A nanobody against a dodecin domain-containing protein

The starting design is a nanobody of 120 residues, modelled against a helix and neighbouring strands of a dodecin domain-containing protein from the Terrabacteria group. Structures and outcomes alike are computed predictions, and none has been measured.

Target sequence: MLMRLMTNQEHTGRRLHMAVAKVIEIVANSDKSFDDAVQQGLAEAARSVRGIHGIEITNWTADVQNNQIVRYKVTMDIAFRVEQGTSVG

Starting nanobody: QVQLQESGGGLVQAGGSLRLSCAASGSTSSIEIMGWYRQAPGKEREFVAGISRLGITRYADSVKGRFTISRDNDTVYLQMNSLKPEDTAVYYCAAIDPHYPSGPNLFSYWGQGTQVTVSS

Backbone model:
Amino acid sequence: MLMRLMTNQEHTGRRLHMAVAKVIEIVANSDKSFDDAVQQGLAEAARSVRGIHGIEITNWTADVQNNQIVRYKVTMDIAFRVEQGTSVG
Amino acid sequence: QVQLQESGGGLVQAGGSLRLSCAASGSTSSIEIMGWYRQAPGKEREFVAGISRLGITRYADSVKGRFTISRDNDTVYLQMNSLKPEDTAVYYCAAIDPHYPSGPNLFSYWGQGTQVTVSS
Repeated sequence: MLMRLMTNQEHTGRRLHMAVAKVIEIVANSDKSFDDAVQQGLAEAARSVRGIHGIEITNWTADVQNNQIVRYKVTMDIAFRVEQGTSVG
Repeated sequence: QVQLQESGGGLVQAGGSLRLSCAASGSTSSIEIMGWYRQAPGKEREFVAGISRLGITRYADSVKGRFTISRDNDTVYLQMNSLKPEDTAVYYCAAIDPHYPSGPNLFSYWGQGTQVTVSS
């Protein structure tokens, strides 16, 4: 009995073709704001990794002097893609 | 000074959803982070989620994938989906104003809290 194989479009579905993602964790800081600290951290990470597609903030902290924040610090996990189909040999 | 007012708490069955809101009023222009903490009976208050002015978010591990924080100017929302009995707690809105950092978590202002109860 011959079984017909259904094709298509299957299924793996999603964009699932991000087969591996790596995460690095950094602490970034700014004397201006938490948002600026995130942007500085992303800029620095982008100098050494490609394919950044997500960040996650794991902490917001600060240095405080005289009841004023003088340095804003964020701990951030930066996710980037490593494409499996592009390696050779 | 800043005042925070939560709303949207209530009773919901496990698997259900609620949306909390928190409106900040007063001298709000320097608030950088708004967010949510929760405290269950007999437990310490714990961080749930936070959001910056640019929309950069932070979530506790226990709520990732189920809760979504969002912000519209000085109002912050917490969409809580797939609720579990373990999410039962008083939920407090909180805000960081860098001119008035307070405590180890820097949050300057706190709301009065809104009860969320998830029944099985």

Numbering runs sequentially along each chain. The binder's CDR1 lies by target Phe34, its CDR2 reaches from target Asp35 to the strand around Trp60, and its CDR3 meets target residues from Thr61 to Tyr72. Framework residues touch target Trp60 and Glu56. Each step mutates the incumbent, the best binder so far, and is compared with it.

Step 1. Binder Arg58 in CDR2 lies along target Ile57 to Trp60, hydrogen bonding to Asn59 and the Thr58 backbone. What does p.Arg58Ser do?

Result: It underperforms in silico by a wide margin. The model cannot place the variant reliably, probably because serine is too short to cover this strand.

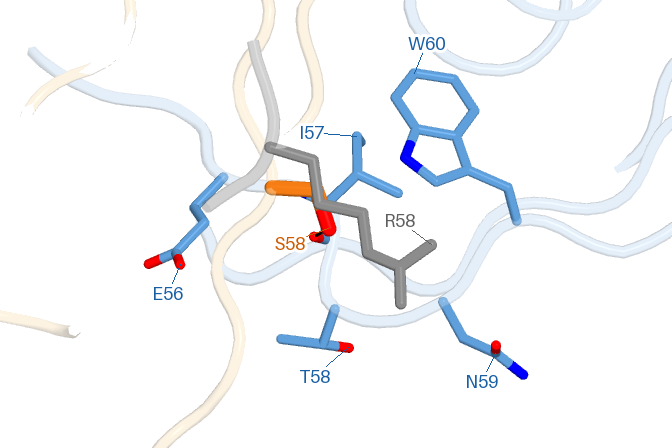
The site of p.Arg58Ser beside target Glu56 to Trp60, with the old side chain gray, the new one orange and target residues blue. Only one of the repeated predictions is pictured each time, with dashes for its possible hydrogen bonds; the discussion ignores those that don't recur across predictions.

Step 2. Binder His99 in CDR3 grazes target Asn67 and Gln68. How does p.His99Arg fare?

Result: It is predicted to be neutral and is not kept. Arginine only brushes Asn67, suggesting a peripheral position. Elsewhere, binder Pro98 loses its packing with target Ile69, and binder Asp61 no longer sits near the like-charged target Glu56.

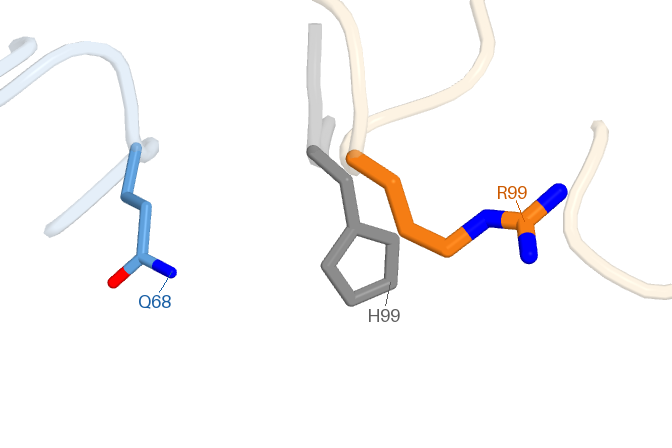
The site of p.His99Arg, with target Gln68.

Step 3. Binder Pro101 in CDR3 rests against target Val64, Asn67 and Ile69. What follows from p.Pro101Val?

Result: The variant outperforms in silico and becomes the incumbent. Valine keeps contact with Asn67 and Ile69 and adds a backbone-to-backbone hydrogen bond with Asn67. Unlike proline, it has an amide hydrogen to donate, which may explain the gain.

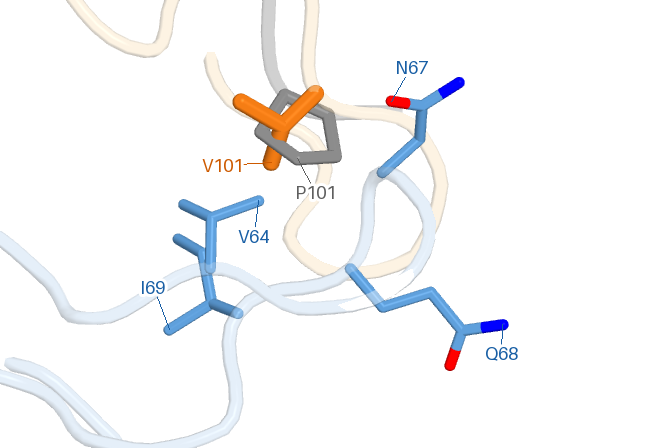
The site of p.Pro101Val, with target Val64, Asn67, Gln68 and Ile69.

Step 4. Binder Glu32 in CDR1 touches target Ser33 and Tyr72 and hydrogen bonds to the Phe34 backbone. Binder Leu54 in CDR2 leans on target Asp35 and bonds to it through its backbone. What about p.Glu32Leu with p.Leu54Phe?

Result: The pair is far inferior by the score, with no dependable placement. Leucine cannot form side-chain hydrogen bonds and phenylalanine may crowd Asp35, so either could be responsible.

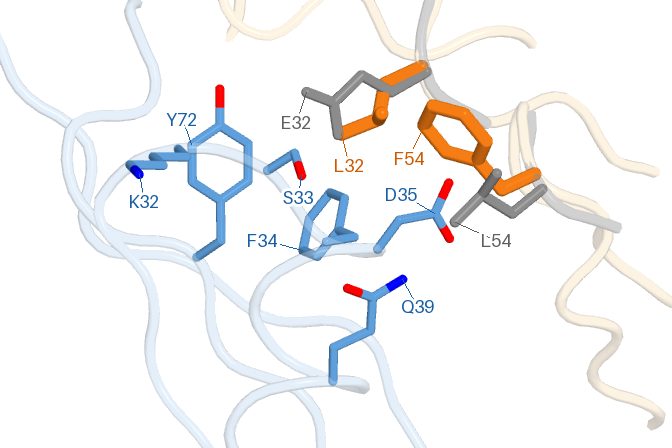
The p.Glu32Leu and p.Leu54Phe variant laid onto the earlier pose, near target Ser33, Phe34, Asp35 and Tyr72.

Step 5. In CDR2, binder Ser52 hydrogen bonds to target Asp35, while binder Ile56 nestles against target Val38 and Ile57. How do p.Ser52His and p.Ile56Lys fare together?

Result: They are predicted to be strongly deleterious, and the pose becomes uncertain. A ring may not fit at 52, and lysine brings charge to a hydrophobic patch, but their effects cannot be separated.

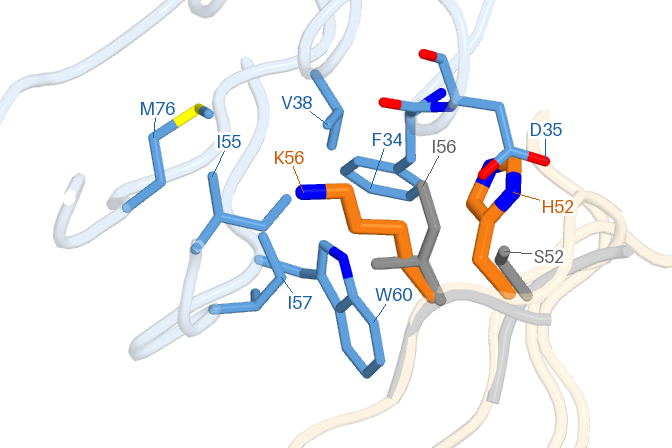
The p.Ser52His and p.Ile56Lys variant laid onto the earlier pose, near target Asp35, Val38, Ile57 and Trp60.

Step 6. Binder Ser52 and Leu54 both hydrogen bond to target Asp35. What happens with p.Ser52Asn plus p.Leu54Phe?

Result: This pair underperforms heavily in silico and finds no reliable pose. Both residues grow, so crowding around Asp35 is plausible, though neither is tested alone.

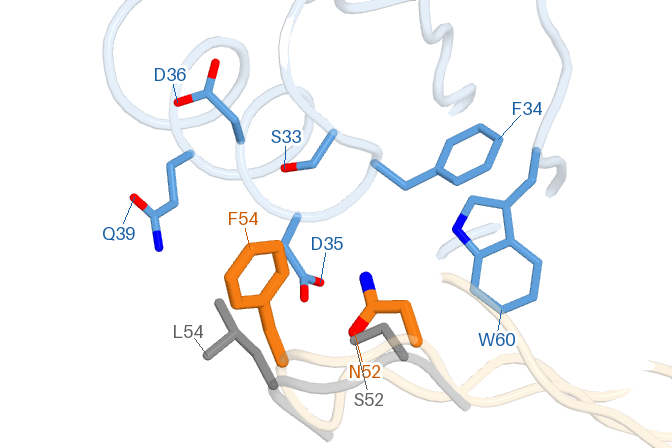
The p.Ser52Asn and p.Leu54Phe variant laid onto the earlier pose, near target Phe34, Asp35 and Trp60.

Step 7. Binder Arg58 now contacts target Ile57, Asn59 and Trp60 and bonds to the Thr58 backbone. What is the effect of p.Arg58Phe?

Result: A large deleterious effect is predicted, with the docking left in doubt. Phenylalanine offers bulk without a polar tip, suggesting that size alone is insufficient.

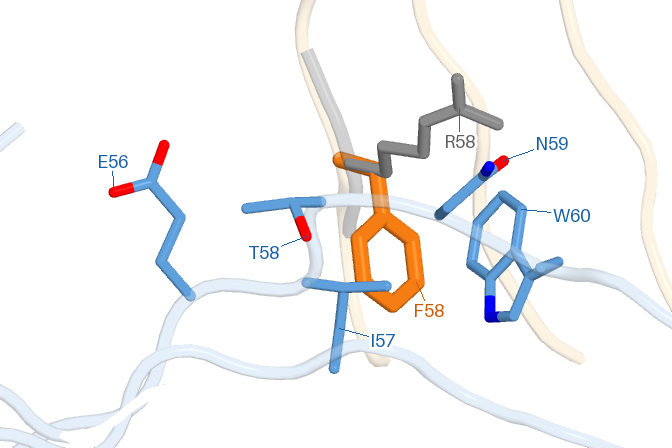
The p.Arg58Phe variant laid onto the earlier pose, beside target Glu56 to Trp60.

Step 8. Binder Ser52 offers its hydroxyl to target Asp35. How does p.Ser52Phe do on its own?

Result: It is much inferior by the score and cannot be positioned with confidence. The hydroxyl is gone, and the ring probably overfills the space.

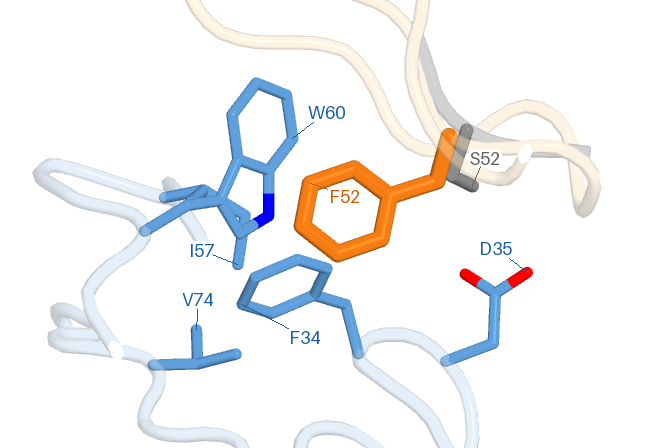
The p.Ser52Phe variant laid onto the earlier pose, near target Phe34, Asp35, Ile57 and Trp60.

Step 9. Binder Arg58 spans the target strand from Ile57 to Trp60. What does p.Arg58Val bring?

Result: The variant underperforms badly in silico. Valine still touches Ile57 and Trp60 but loses Asn59 and the bond to Thr58, so hydrophobic contact alone seems inadequate.

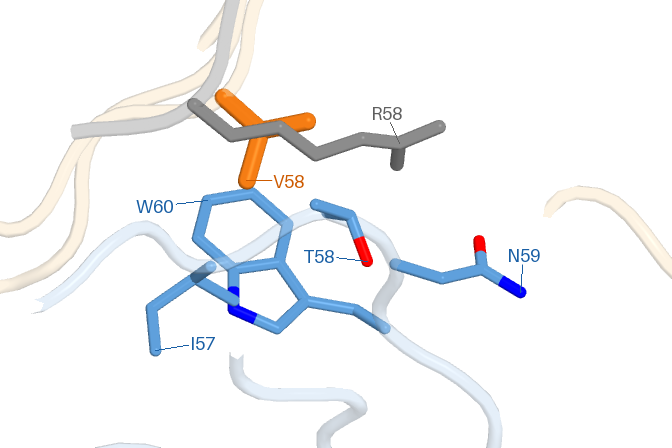
The site of p.Arg58Val, with target Ile57 to Trp60.

Step 10. In CDR3, binder Pro98 sits against target Ile69 and Tyr72, with a backbone-to-backbone hydrogen bond to Ile69. Binder Leu106 covers target Thr61 and Ala62. What comes of p.Pro98Ser with p.Leu106Lys?

Result: The combination is predicted to be highly deleterious, and no trustworthy pose emerges. Serine may loosen the loop and lysine puts charge into a nonpolar contact; the share of each is unknown.

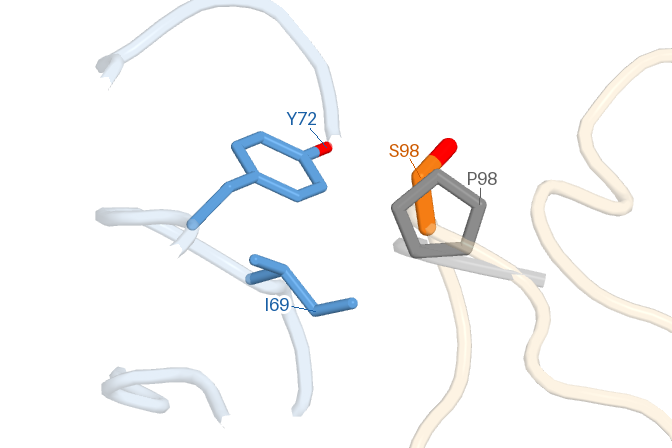
The site of p.Pro98Ser, with target Ile69 and Tyr72.

Step 11. Binder Ser52 still hydrogen bonds to target Asp35. What does p.Ser52Thr change?

Result: It is about level by the score and is not kept. Threonine preserves the bond and adds packing against Asp35. Losses elsewhere may offset this: binder Arg58 gives up its bond to target Thr58, and binder Ile96 its packing with target Phe34.

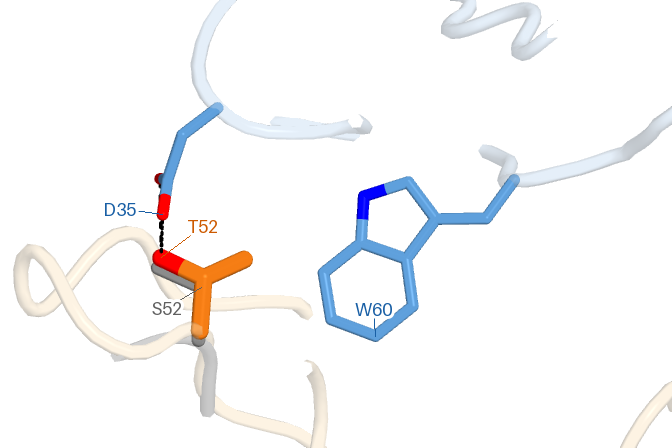
The site of p.Ser52Thr, with target Asp35 and Trp60.

Step 12. Binder Arg53 in CDR2 skims target Asp35, and binder Tyr100 in CDR3 skims target Asn67. How do p.Arg53Leu and p.Tyr100Arg fare together?

Result: The prediction is neutral, and the incumbent stays. Both replacements make equally faint contact, as would be expected at the rim of an interface.

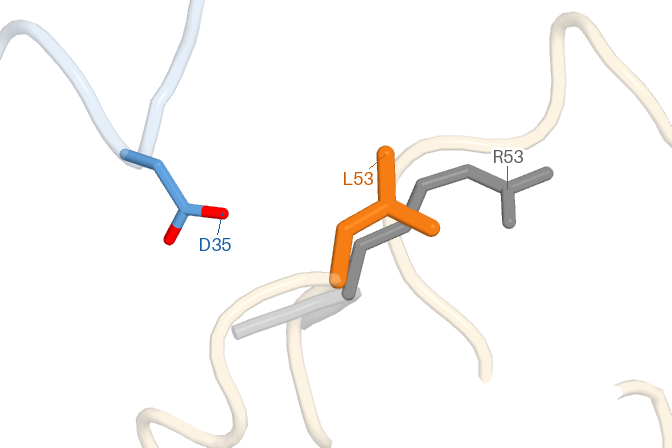
The site of p.Arg53Leu, with target Asp35.

Step 13. Binder Glu32 touches target Ser33 and Tyr72 and bonds to the Phe34 backbone, while binder Ser52 bonds to target Asp35. What about p.Glu32Met with p.Ser52Tyr?

Result: The pair is greatly inferior by the score, its placement unresolved. Given step 8, the ring at 52 could suffice to explain this, leaving methionine's effect unknown.

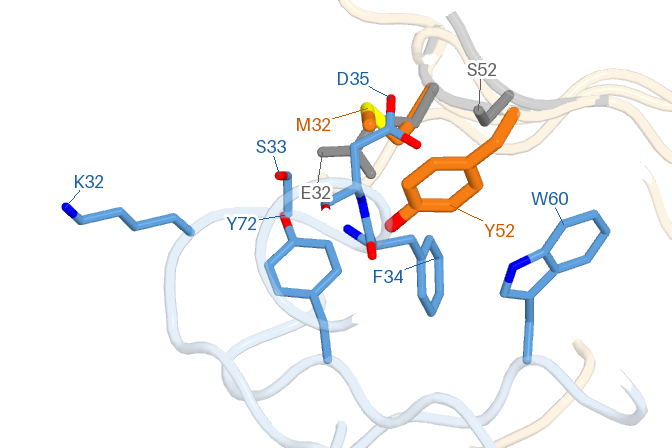
The p.Glu32Met and p.Ser52Tyr variant laid onto the earlier pose, near target Ser33, Phe34, Asp35 and Tyr72.

Step 14. Binder Ile96 in CDR3 lies against target Phe34. What follows from p.Ile96Gln?

Result: It underperforms sharply in silico. Glutamine contacts target Ile69 instead. Binder Glu32 loses target Tyr72 and nears the like-charged Asp35, and binder Arg58 loses its bond to target Thr58. A polar group here appears to unsettle the wider interface.

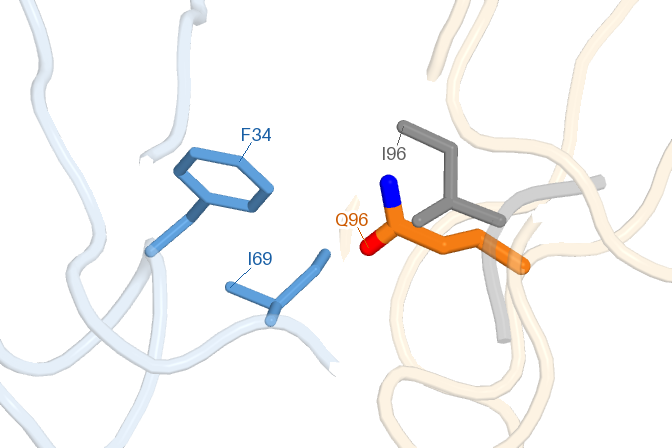
The site of p.Ile96Gln, with target Phe34 and Ile69.

Step 15. Binder Arg58 follows the target strand and bonds to its Thr58 backbone, while binder Tyr100 brushes target Asn67. What do p.Arg58Tyr and p.Tyr100Glu do together?

Result: They are predicted to be severely deleterious. Yet tyrosine covers Ile57 to Trp60 and keeps the bond, and glutamate still brushes Asn67. Binder Glu32 gains packing with target Phe34, while binder Ile96 loses it and binder Leu106 leaves target Thr61. These contacts do not clearly explain the drop. Both mutations make the binder more negative near an acidic target surface, which might contribute.

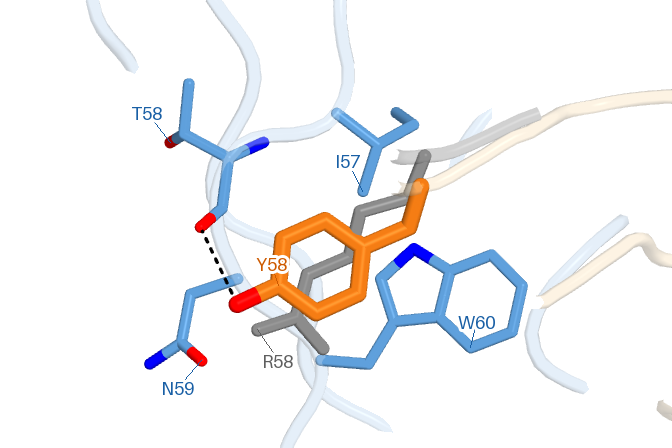
The site of p.Arg58Tyr, with target Ile57 to Trp60.

Step 16. Binder Arg53 grazes target Asp35, and binder Leu54 meets it through both packing and a backbone hydrogen bond. How does p.Arg53Pro with p.Leu54Gly fare?

Result: The pair outperforms in silico and becomes the incumbent. Proline remains marginal and glycine keeps only the backbone bond. Binder Glu32 and Ile96 lose packing with target Ser33 and Phe34, respectively. Contacts do not explain the gain. Proline followed by glycine often favors a tight turn, which might suit CDR2, but neither earns credit alone.

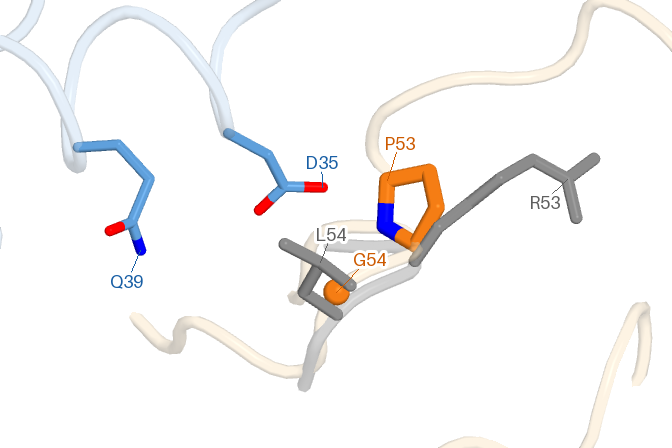
The sites of p.Arg53Pro and p.Leu54Gly, with target Asp35 and Gln39.

Step 17. Binder Ile96 now only lightly touches target Phe34 and Ile69. What is the effect of p.Ile96Ser?

Result: The variant is far inferior by the score. Serine makes no lasting target contact, and binder Leu106 picks up target Phe34 and Trp60. Together with step 14, this suggests that isoleucine's nonpolar bulk supports CDR3 even when its direct contact is faint.

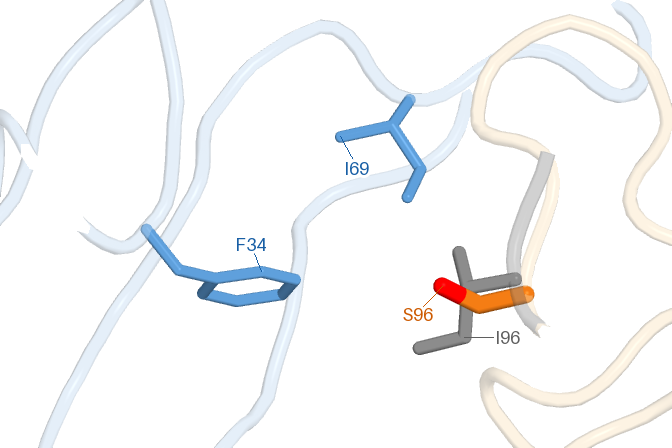
The site of p.Ile96Ser, with target Phe34 and Ile69.

Step 18. Binder Ser52, now followed by Pro53 and Gly54, hydrogen bonds to target Asp35. What does p.Ser52Thr do in this setting?

Result: It is predicted to be beneficial and joins the incumbent. As in step 11, threonine keeps the bond and adds packing against Asp35, but now no contacts are lost elsewhere. The altered loop may accommodate its methyl group better.

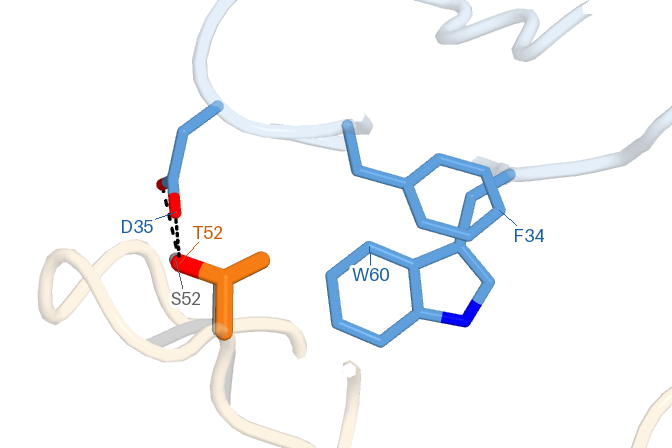
The site of p.Ser52Thr, with target Phe34, Asp35 and Trp60.

Step 19. Binder Gly54 bonds to target Asp35 through its backbone. What happens with p.Gly54Gln?

Result: It underperforms markedly in silico, with no secure pose. Leucine was tolerated here in the earlier loop, so the turn following Pro53 may depend on backbone angles that glycine adopts most easily.

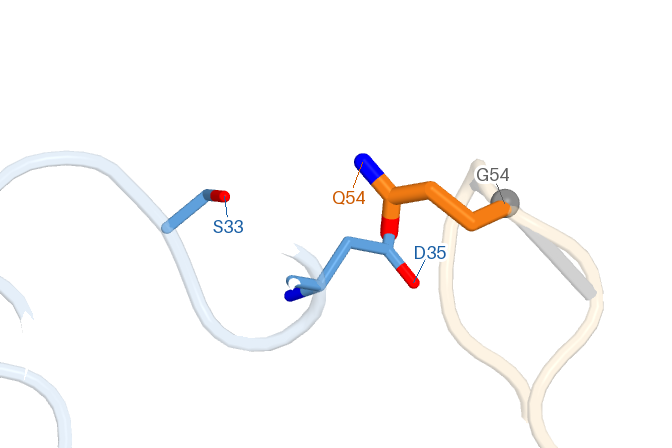
The p.Gly54Gln variant laid onto the earlier pose, near target Ser33 and Asp35.

The best design overall is the incumbent from step 18, carrying p.Ser52Thr, p.Arg53Pro, p.Leu54Gly and p.Pro101Val. It is far superior to the start by the score, and its interface is predicted with confidence.

Final nanobody: QVQLQESGGGLVQAGGSLRLSCAASGSTSSIEIMGWYRQAPGKEREFVAGITPGGITRYADSVKGRFTISRDNDTVYLQMNSLKPEDTAVYYCAAIDPHYVSGPNLFSYWGQGTQVTVSS

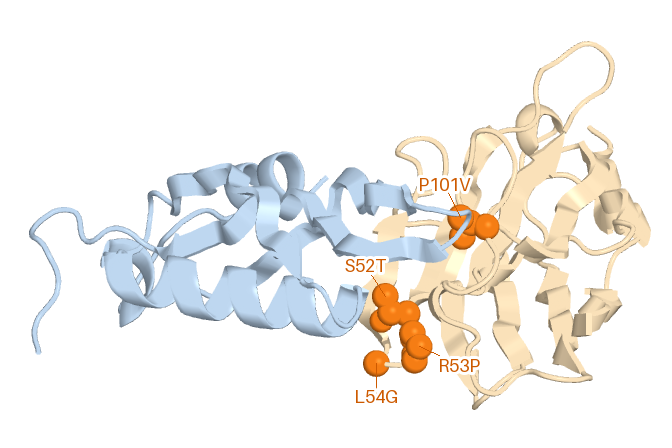
The final complex, with the target pale blue, the binder pale orange and side chains that differ from the start as orange spheres.

At target Asp35, the predictions favor a small hydroxyl residue at binder position 52, preferably threonine when Pro53 and Gly54 follow. Along target Ile57 to Trp60 they favor the long, charged Arg58, even though its bond to Thr58 is absent from the final model. In CDR3 they favor Val101, whose backbone pairs with target Asn67, and a nonpolar Ile96.

Other retained contacts have weaker support because they were never varied alone. Binder Glu32 bonds to the target Phe34 backbone, and binder Lys64 forms a salt bridge with target Glu56. Nonpolar binder residues supply the rest: Ile33 and Phe47 at target Trp60, Ile56 at Val38 and Ile57, Pro98 at Ile69 and Tyr72, and Leu106 at Thr61 and Ala62.

Binder positions 99 and 100 tolerate arginine, the latter tested only in a pair. The predictions argue against rings at 52, short or purely hydrophobic replacements at 58, polar residues at 96, and glutamine in place of Gly54.